# A minibinder for ribosomal silencing factor RsfS

Our target is RsfS from a Gammaproteobacteria bacterium: MKTRDLLELSLSALNEVKGKDISCLEVSELTDLTDFMVIVTGNTIRQVRALADNLIVSAKRNDVKIIGVEGYSEGDWTLVDLGDLVVHIMLPEARKFYDLEKLWAIHLRADTDQDF

Our starting minibinder is: QPLFFKLEAIRRAPYALEVDEDGRLQPVDEGDYYLFRLRDQNGDEWVVQFDEDGNVQVFLITDGKARPVSVSKVSIILPLLRWLYRKLKAAAQ

The predicted pose of the binder on its target:
């Protein structure tokens, strides 16, 4: 599946469960770890899980491998790794504090020991 | 009150960290470790260490002295750190 199709599939799945404030960032110029980062808000732990569930079901229907899922049982911040795309599903407070859109510019520059 | 953490630095290191008798983090052992430096909203520094098997050790640093603490203290940010660890380790292979 092309990365664009994976992105469209994922955004559709998140919208079906009424994911809030969906943000999509192309990060391929910033990191080798993935190509796109999608951030979405669920207002409750139940909605965060529902967003993750629908995303996973939709990915499986389209033969997309789920590389990993982190934080599902806690539900404050669930991360679904689809390879070329990573989806962050977060409660509002976690999303506001971490501001993931700015995170990548800082973290990948700090691979030297000067900061330890 | 719940703690929130900013990720300030990532380092792959050929050593683990341990707390010495003076409360300082010192390099020990040979290996392949991933170190994440965090800062909480109170200004305290944290170090989260992943070993080659994905086992996690957490240190809290206050007033220049480090002590090991429960991994549960950083549970909110672990999804990001575990993902970063897996990706960085895979890329190094």
């Amino acid at each position: 599946m092309k990365t664009r199709d994976l992105l469209e599939l994922s955004l559709s799945a998140l919208n079906e469960v009424k994911g809030k404030d969906i943000s999509c960032l192309e990060v391929s110029e910033l990191t080798d770890l993935t190509d796109f980062m999608v951030i979405v808000t669920g207002n409750t732990i139940r909605q965060v899980r529902a967003l993750a569930d629908n995303l996973i079901v939709s990915a499986k229907r389209n033969d997309v491998k789920i590389i990993g899922v982190e934080g599902y049982s806690e539900g404050d911040w669930t991360l679904v790794d689809l390879g070329d795309l990573v989806v962050h599903i977060m409660l509002p407070e976690a999303r506001k504090f971490y501001d993931l859109e700015k995170l990548w510019a800082i973290h990948l520059r700090a691979d030297t020991d000067q900061d330890f | 009150q719940p703690l929130f953490f900013k990720l300030e630095a990532i380092r792959r290191a050929p050593y683990a960290l341990e707390v010495d008798e003076d409360g300082r983090l010192q390099p020990v052992d040979e290996g392949d470790y991933y170190l994440f430096r965090l800062r909480d909203q109170n200004g305290d520094e944290w170090v989260v260490q992943f070993d080659e098997d994905g086992n996690v050790q957490v240190f809290l640093i206050t007033d220049g002295k480090a002590r090991p603490v429960s991994v549960s203290k950083v549970s909110i940010i672990l999804p990001l750190l575990r993902w970063l660890y897996r990706k960085l380790k895979a890329a190094a292979q």

Every structure and binding effect here is a computer prediction, not a measurement.

## The first strand and the helix

We begin by changing leucine 7 to histidine, alanine 9 to histidine and isoleucine 77 to phenylalanine. On the target, the leucine meets His107, the alanine grazes Ala110 and Phe116, and the isoleucine rests against Tyr98. In the model, these mutations seem to diminish affinity. No reliable bound structure emerges, so the starting design remains our baseline.

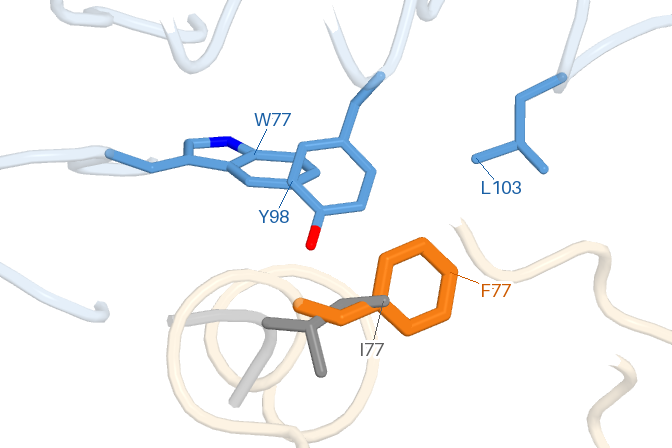
Isoleucine 77 to phenylalanine near target Trp77, Tyr98 and Leu103, with the old side chain gray, the new orange and target residues blue. Each close-up shows one of several predicted models, with close polar atoms joined by dashes; the description keeps to bonds found in a majority of the models.

Next come leucine 7 to lysine, proline 79 to glutamine and arginine 86 to histidine. The leucine touches target His107, the proline sits against target Glu70, Gly71 and Trp77, and the arginine pairs with Glu70. Relative to the baseline, the predicted association weakens greatly. The pose is uncertain, though a shorter, mostly neutral histidine would plausibly give up that salt bridge.

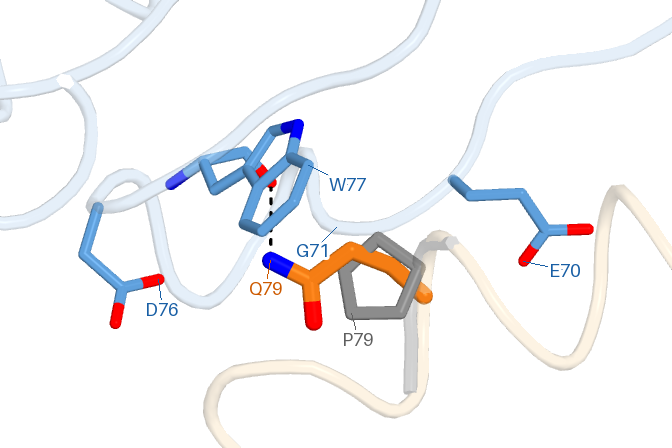
Proline 79 to glutamine beside target Glu70, Gly71 and Trp77.

Now take phenylalanine 5 to histidine, arginine 11 to tyrosine and tryptophan 83 to valine. The phenylalanine's backbone hydrogen-bonds to target Tyr98, and the arginine lies against target Phe116. The tryptophan spans the target's Leu33, Thr34, Leu79, Val86 and Trp104 and hydrogen-bonds to its Asp81.

Predicted binding improves greatly, and this becomes the baseline. The histidine keeps the backbone bond, the tyrosine hydrogen-bonds to target Arg109, and the valine touches just Glu70 and Leu79 on the target. Binder Ile10 also gains a backbone bond to Arg109. Perhaps a smaller side chain lets the helix settle while the strand grips better, but we cannot divide the credit.

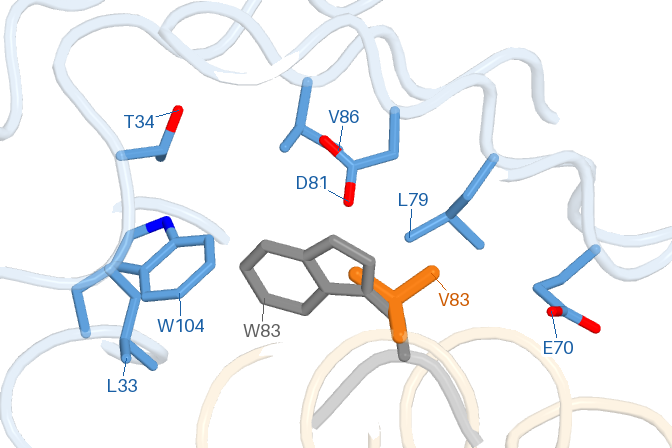
Tryptophan 83 to valine among target Leu33, Glu70, Leu79, Asp81 and Trp104.

## The loops and the helix face

We move to alanine 9 to glutamate, tyrosine 15 to asparagine and leucine 88 to methionine. On the target, the alanine skims Ile106 and Arg109, the tyrosine bonds to Asp111 and touches Phe116, and the leucine meets Leu33 and Leu108. Here's what the model says these do: they lower affinity. The glutamate only brushes target His107, the asparagine finds no lasting partner, and the methionine keeps only Leu33. Shortening position 15 may put the target's tail out of reach.

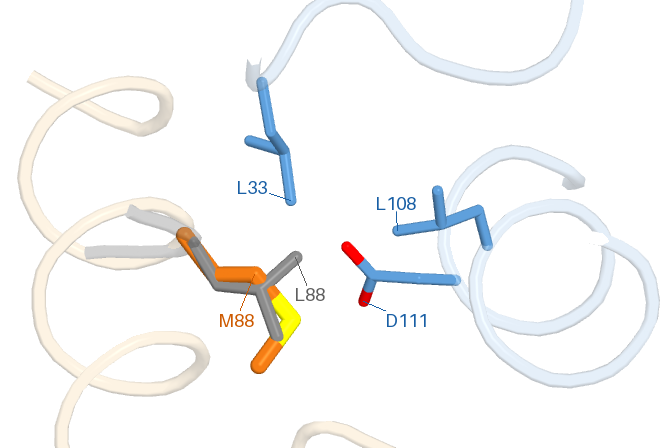
Leucine 88 to methionine near target Leu33 and Leu108.

Consider phenylalanine 4 to valine, isoleucine 76 to tyrosine and leucine 84 to histidine. The phenylalanine nestles against the target's Glu93, Ala94, Phe97 and Tyr98, the isoleucine meets its Asp76, and the leucine its Trp104. Computed affinity seems to fall sharply. With no dependable pose, we can only suspect that valine covers too little of that aromatic patch.

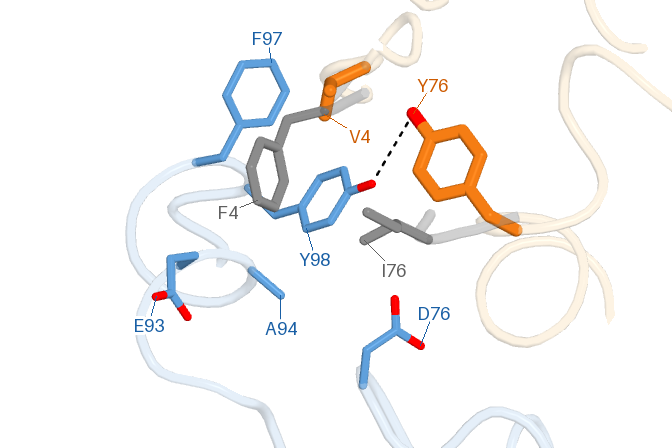
Phenylalanine 4 to valine and isoleucine 76 to tyrosine near target Asp76, Phe97 and Tyr98.

Then we have arginine 12 to phenylalanine, tyrosine 15 to aspartate and isoleucine 77 to leucine. The arginine makes backbone bonds with target Arg109 and Asp111, the tyrosine holds target Asp111 and Phe116, and the isoleucine touches target Tyr98. Against the baseline, the modelled association is much weaker. The leucine adds target Trp77, but position 12 loses its backbone bonds, position 15 disengages, and binder Phe4 sheds most of its contacts. The acidic tail may repel an aspartate.

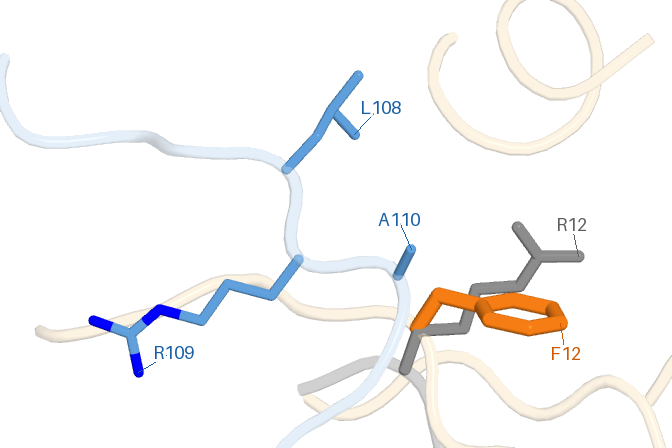
Arginine 12 to phenylalanine beside target Leu108, Arg109 and Ala110.

This design combines phenylalanine 4 to tyrosine, lysine 87 to asparagine and leucine 88 to glutamate. The phenylalanine covers the target's aromatic patch, and the leucine touches its Leu33 and Leu108. The lysine forms a salt bridge with target Asp81 and hydrogen-bonds to the backbone of target Leu33 and Gly83. Predicted binding suffers badly, and the model cannot place the binder with confidence. Removing a well-paired charge while putting an acid against leucines could explain it.

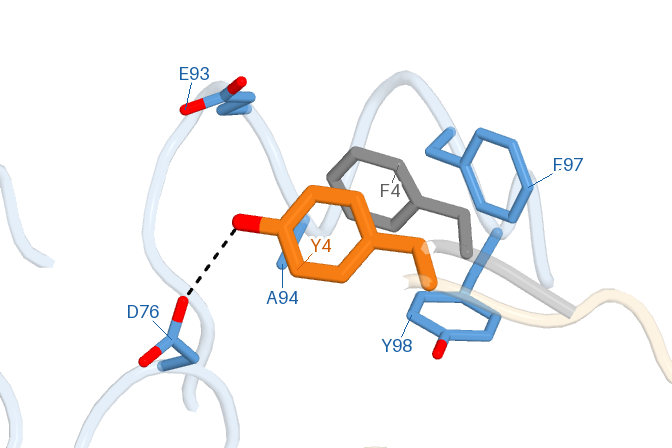
Phenylalanine 4 to tyrosine near target Glu93, Phe97 and Tyr98.

We try phenylalanine 4 to tyrosine with tyrosine 11 to glutamate and isoleucine 76 to glutamine. The old residues engage the target's aromatic patch, its Arg109 and Asp111, and its Asp76, respectively. Here's the predicted effect: affinity drops. The new tyrosine hydrogen-bonds to target Glu93 and the glutamine to target Asp76 and Tyr98, while the glutamate merely grazes target Phe116. New hydrogen bonds need not pay off, since polar groups must give up water to form them.

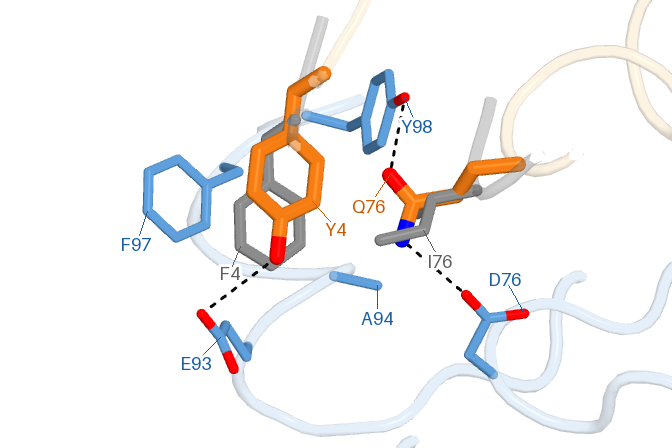
Phenylalanine 4 to tyrosine and isoleucine 76 to glutamine near target Asp76, Glu93 and Tyr98.

Now phenylalanine 4 to tyrosine joins leucine 80 to phenylalanine and lysine 87 to leucine. Besides the aromatic patch, this concerns target Trp77 and Leu103 under the leucine, and the lysine's network around target Asp81. The combination seems, by prediction, to diminish affinity greatly. The tyrosine bonds to target Asp76, and the new phenylalanine reaches target Trp77, His88 and Leu100. Position 87 retains only target Leu33, and losing its polar bonds may outweigh those additions.

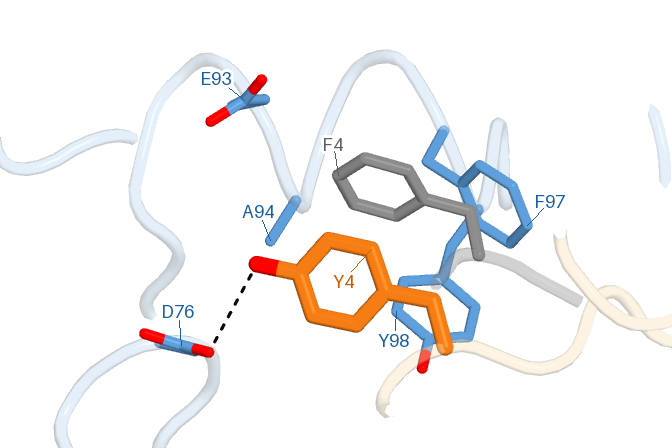
Phenylalanine 4 to tyrosine among target Asp76, Ala94, Phe97 and Tyr98.

## The target's tail and the end of the helix

Histidine 5 to phenylalanine and tyrosine 11 to arginine restore starting residues, alongside leucine 60 to glutamate. The histidine bonds to target Tyr98, the tyrosine to target Arg109, and the leucine has no regular partner. Relative to the baseline, the computed association weakens. Position 5 keeps its backbone bond, the arginine shifts to target Thr112 and Phe116, and the glutamate stays out of contact. The earlier gain may therefore involve more than binder Val83, although the glutamate clouds the comparison.

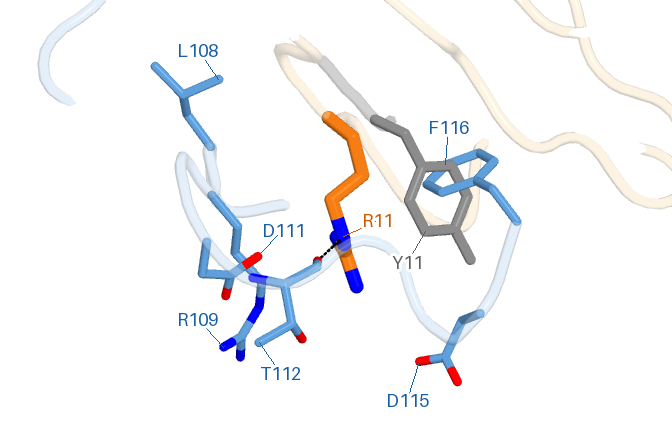
Tyrosine 11 to arginine near target Arg109, Thr112 and Phe116.

Next are leucine 17 to valine, lysine 87 to methionine and leucine 88 to isoleucine. The first touches target Phe116, the second bridges to target Asp81, and the third meets target Leu33 and Leu108. As for predicted binding, it suffers heavily, with no trustworthy pose. Methionine approximates lysine's shape without its charge, which may be what matters.

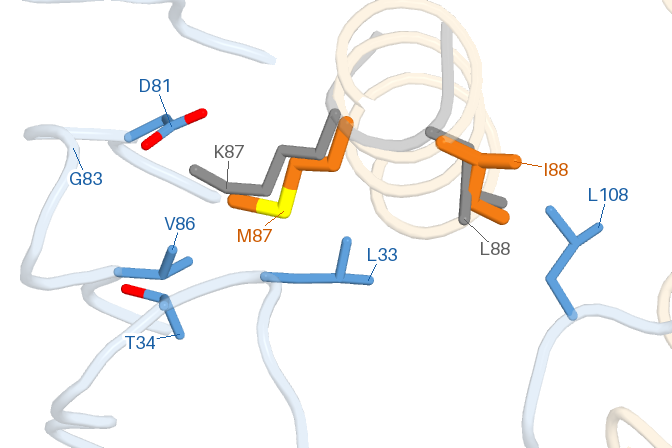
Lysine 87 to methionine and leucine 88 to isoleucine, laid onto the earlier pose near target Leu33, Asp81 and Leu108.

We turn to alanine 13 to valine, proline 27 to lysine and alanine 91 to leucine. The first alanine brushes target Asp111, and the other two residues make no lasting contact. Here's what these do in the model: they raise affinity, giving us a new baseline.

The lysine forms a salt bridge with target Asp115, the leucine reaches target Asp32 and Leu33, and the valine skims target Gln114. The tail rearranges: binder Tyr11 and Arg12 lose their bonds to target Arg109, while binder Tyr15 gains one to the backbone of target Phe116. The benefit probably comes from extending the interface at its edges, though no mutation is tested alone.

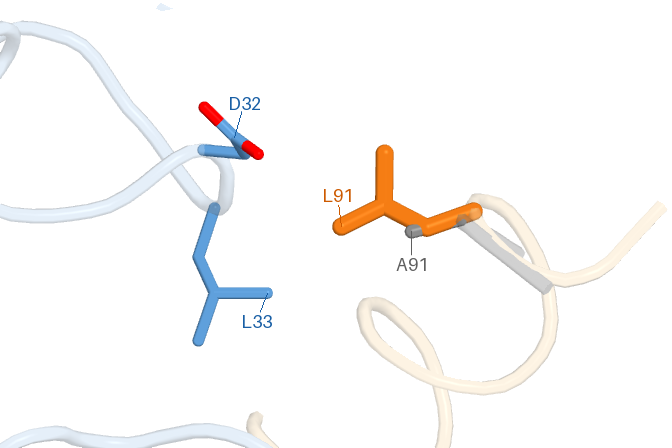
Alanine 91 to leucine beside target Asp32 and Leu33.

On that baseline, we change phenylalanine 4 to leucine, tyrosine 15 to phenylalanine and leucine 80 to phenylalanine. These touch the target's aromatic patch, its Asp115 and Phe116, and its Trp77, respectively. Predicted affinity seems about intact, and the baseline stays. Position 4 keeps most of its contacts, and position 80 adds target Leu79, His88 and Leu103. Position 15 loses its hydrogen bonds, and binder Lys27 its salt bridge, so gains and losses may cancel.

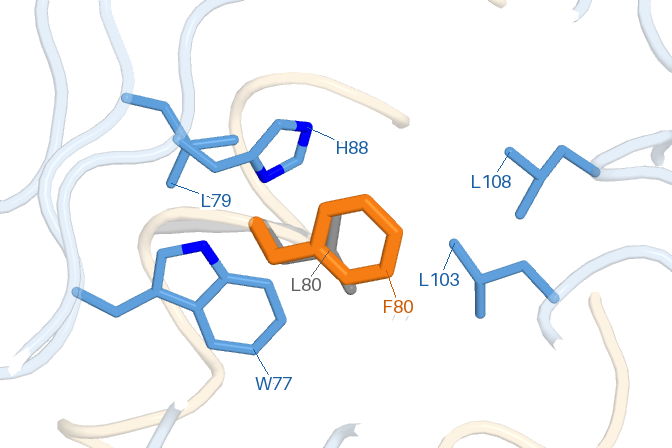
Leucine 80 to phenylalanine among target Trp77, Leu79, His88 and Leu103.

Take arginine 12 to glutamine, arginine 37 to leucine and lysine 87 to methionine. The arginines touch target Thr112 and, lightly, Phe116, while the lysine pairs with target Asp81. Compared with the baseline, the predicted association is far weaker. The pose is unresolved, but removing three positive charges could well hurt against this acidic surface.

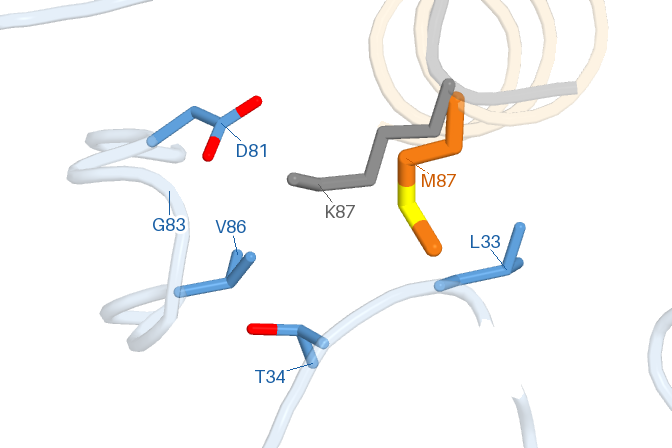
Lysine 87 to methionine, laid onto the earlier pose near target Leu33, Asp81 and Gly83.

Now we combine tyrosine 15 to phenylalanine, leucine 84 to asparagine and arginine 86 to phenylalanine. On the target, the tyrosine bonds to Asp115 and Phe116, the leucine grazes Leu33, and the arginine pairs with Glu70. Modelled binding suffers greatly. All three replacements make only glancing contact, and the salt bridges from binder positions 27 and 86 vanish. Since the mutation at 15 was tolerated in other company, suspicion leans toward the helix mutations.

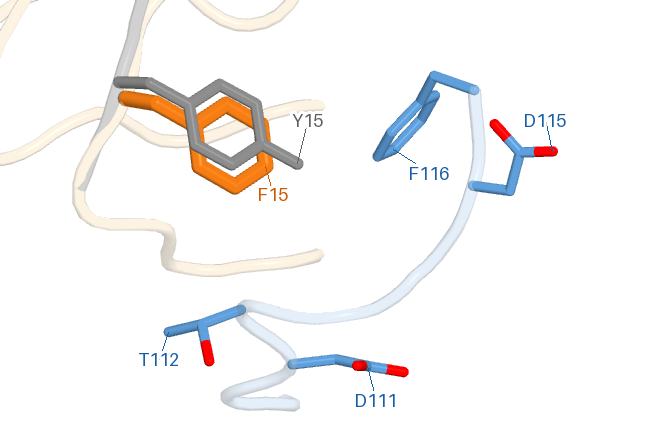
Tyrosine 15 to phenylalanine near target Asp111, Asp115 and Phe116.

## The helix against the target's sheet

Here we have glutamine 41 to lysine, proline 79 to alanine and leucine 80 to phenylalanine. They start out brushing target Phe97, resting on target Glu70 and Gly71, and touching target Trp77, respectively. Here's the computed result: affinity falls steeply. The lysine finds no partner, the alanine loses Gly71, and the phenylalanine makes the same broad contacts as in the design that held level. Proline's shape may matter, but these modest contact changes don't explain so large a drop.

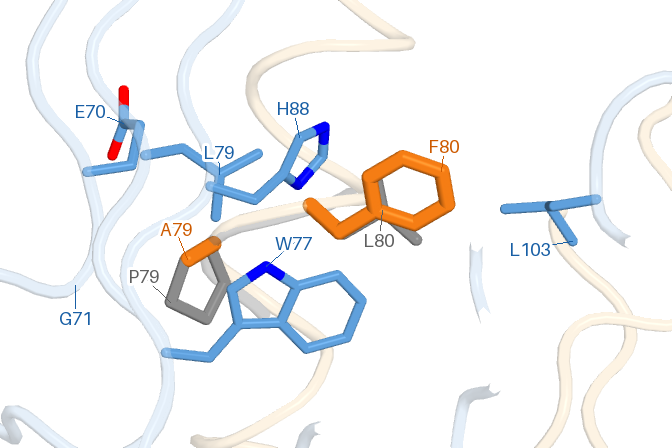
Leucine 80 to phenylalanine and proline 79 to alanine near target Glu70, Gly71 and Trp77.

Consider histidine 5 to phenylalanine, tyrosine 11 to arginine and lysine 87 to arginine. On the target, the histidine bonds to Tyr98, the tyrosine now lies against Gln114 and Phe116, and the lysine holds Asp81 and nearby backbone. Predicted affinity seems to diminish sharply, leaving no credible pose. Arginine's broader tip may fit poorly at 87, although the other two mutations also appeared in an earlier setback.

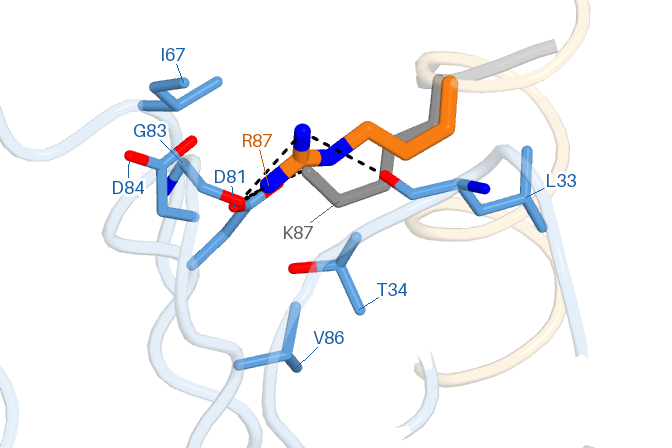
Lysine 87 to arginine near target Leu33, Asp81 and Gly83.

Then come tyrosine 15 to lysine, glutamate 45 to asparagine and isoleucine 77 to lysine. The tyrosine holds target Asp115 and Phe116, the glutamate skims that Phe116, and the isoleucine meets target Tyr98. Relative to the baseline, the modelled association weakens greatly. The placement is unreliable, but positive charge may be a poor substitute for close contact with these aromatic rings.

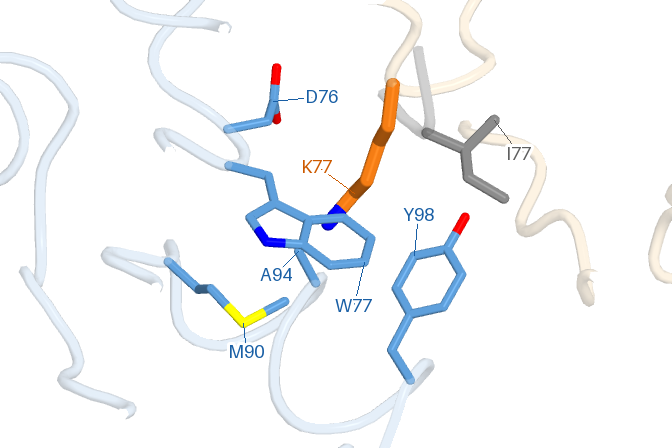
Isoleucine 77 to lysine, laid onto the earlier pose near target Trp77 and Tyr98.

We also try phenylalanine 4 to histidine, leucine 80 to glutamate and arginine 86 to lysine. These sit against the target's aromatic patch, its Trp77 and its Glu70, respectively. Predicted binding suffers severely, with no convincing complex. Burying an acid against tryptophan is a plausible cause, though the other mutations may contribute.

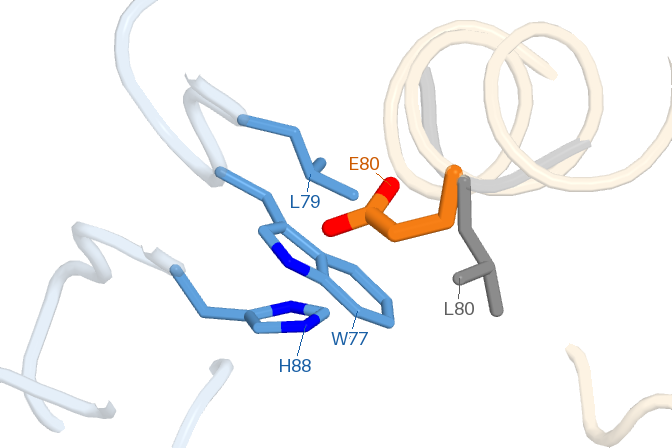
Leucine 80 to glutamate, laid onto the earlier pose near target Trp77, Leu79 and His88.

## What the target asks of a binder

The best design carries His5, Tyr11, Val13, Lys27, Val83 and Leu91. It is predicted to bind far better than the start, with a confidently modelled interface.

Its sequence is: QPLFHKLEAIYRVPYALEVDEDGRLQKVDEGDYYLFRLRDQNGDEWVVQFDEDGNVQVFLITDGKARPVSVSKVSIILPLLRVLYRKLKALAQ

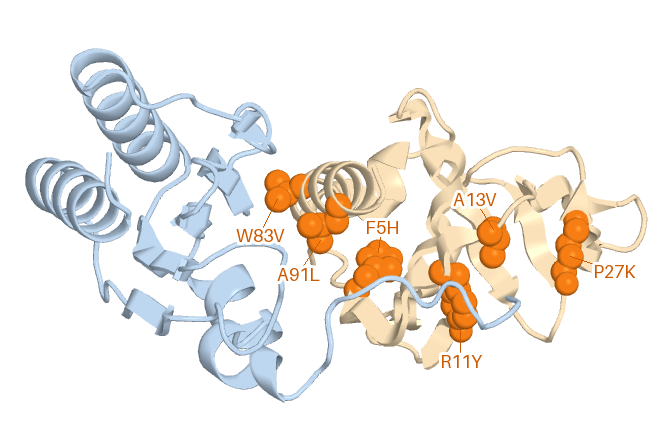
The final complex, with the target pale blue, the binder pale orange and side chains that differ from the start as orange spheres.

Because mutations always came in groups, advice on single positions is an inference. The predictions favor a helix that combines nonpolar contact with well-placed positive charges. Binder Ile77 and Leu80 cover target Tyr98 and Trp77, Pro79 and a compact Val83 sit against the target's sheet, and Leu88 and Leu91 meet target Leu33. Binder Arg86 pairs with target Glu70, and Lys87 with target Asp81. Every design that replaced any of those two charges or the proline fared much worse in prediction.

Elsewhere, the predictions favor a sizeable hydrophobic residue at binder position 4, against target Phe97 and Tyr98. They also favor holding the target's tail, with a backbone bond from binder Ile10, aromatic residues at 11 and 15 around target Phe116, and a lysine at 27 for target Asp115. They argue against charges at binder positions 77, 80 and 88, short polar residues at 15, and giving up established salt bridges on the helix for extra nonpolar contact.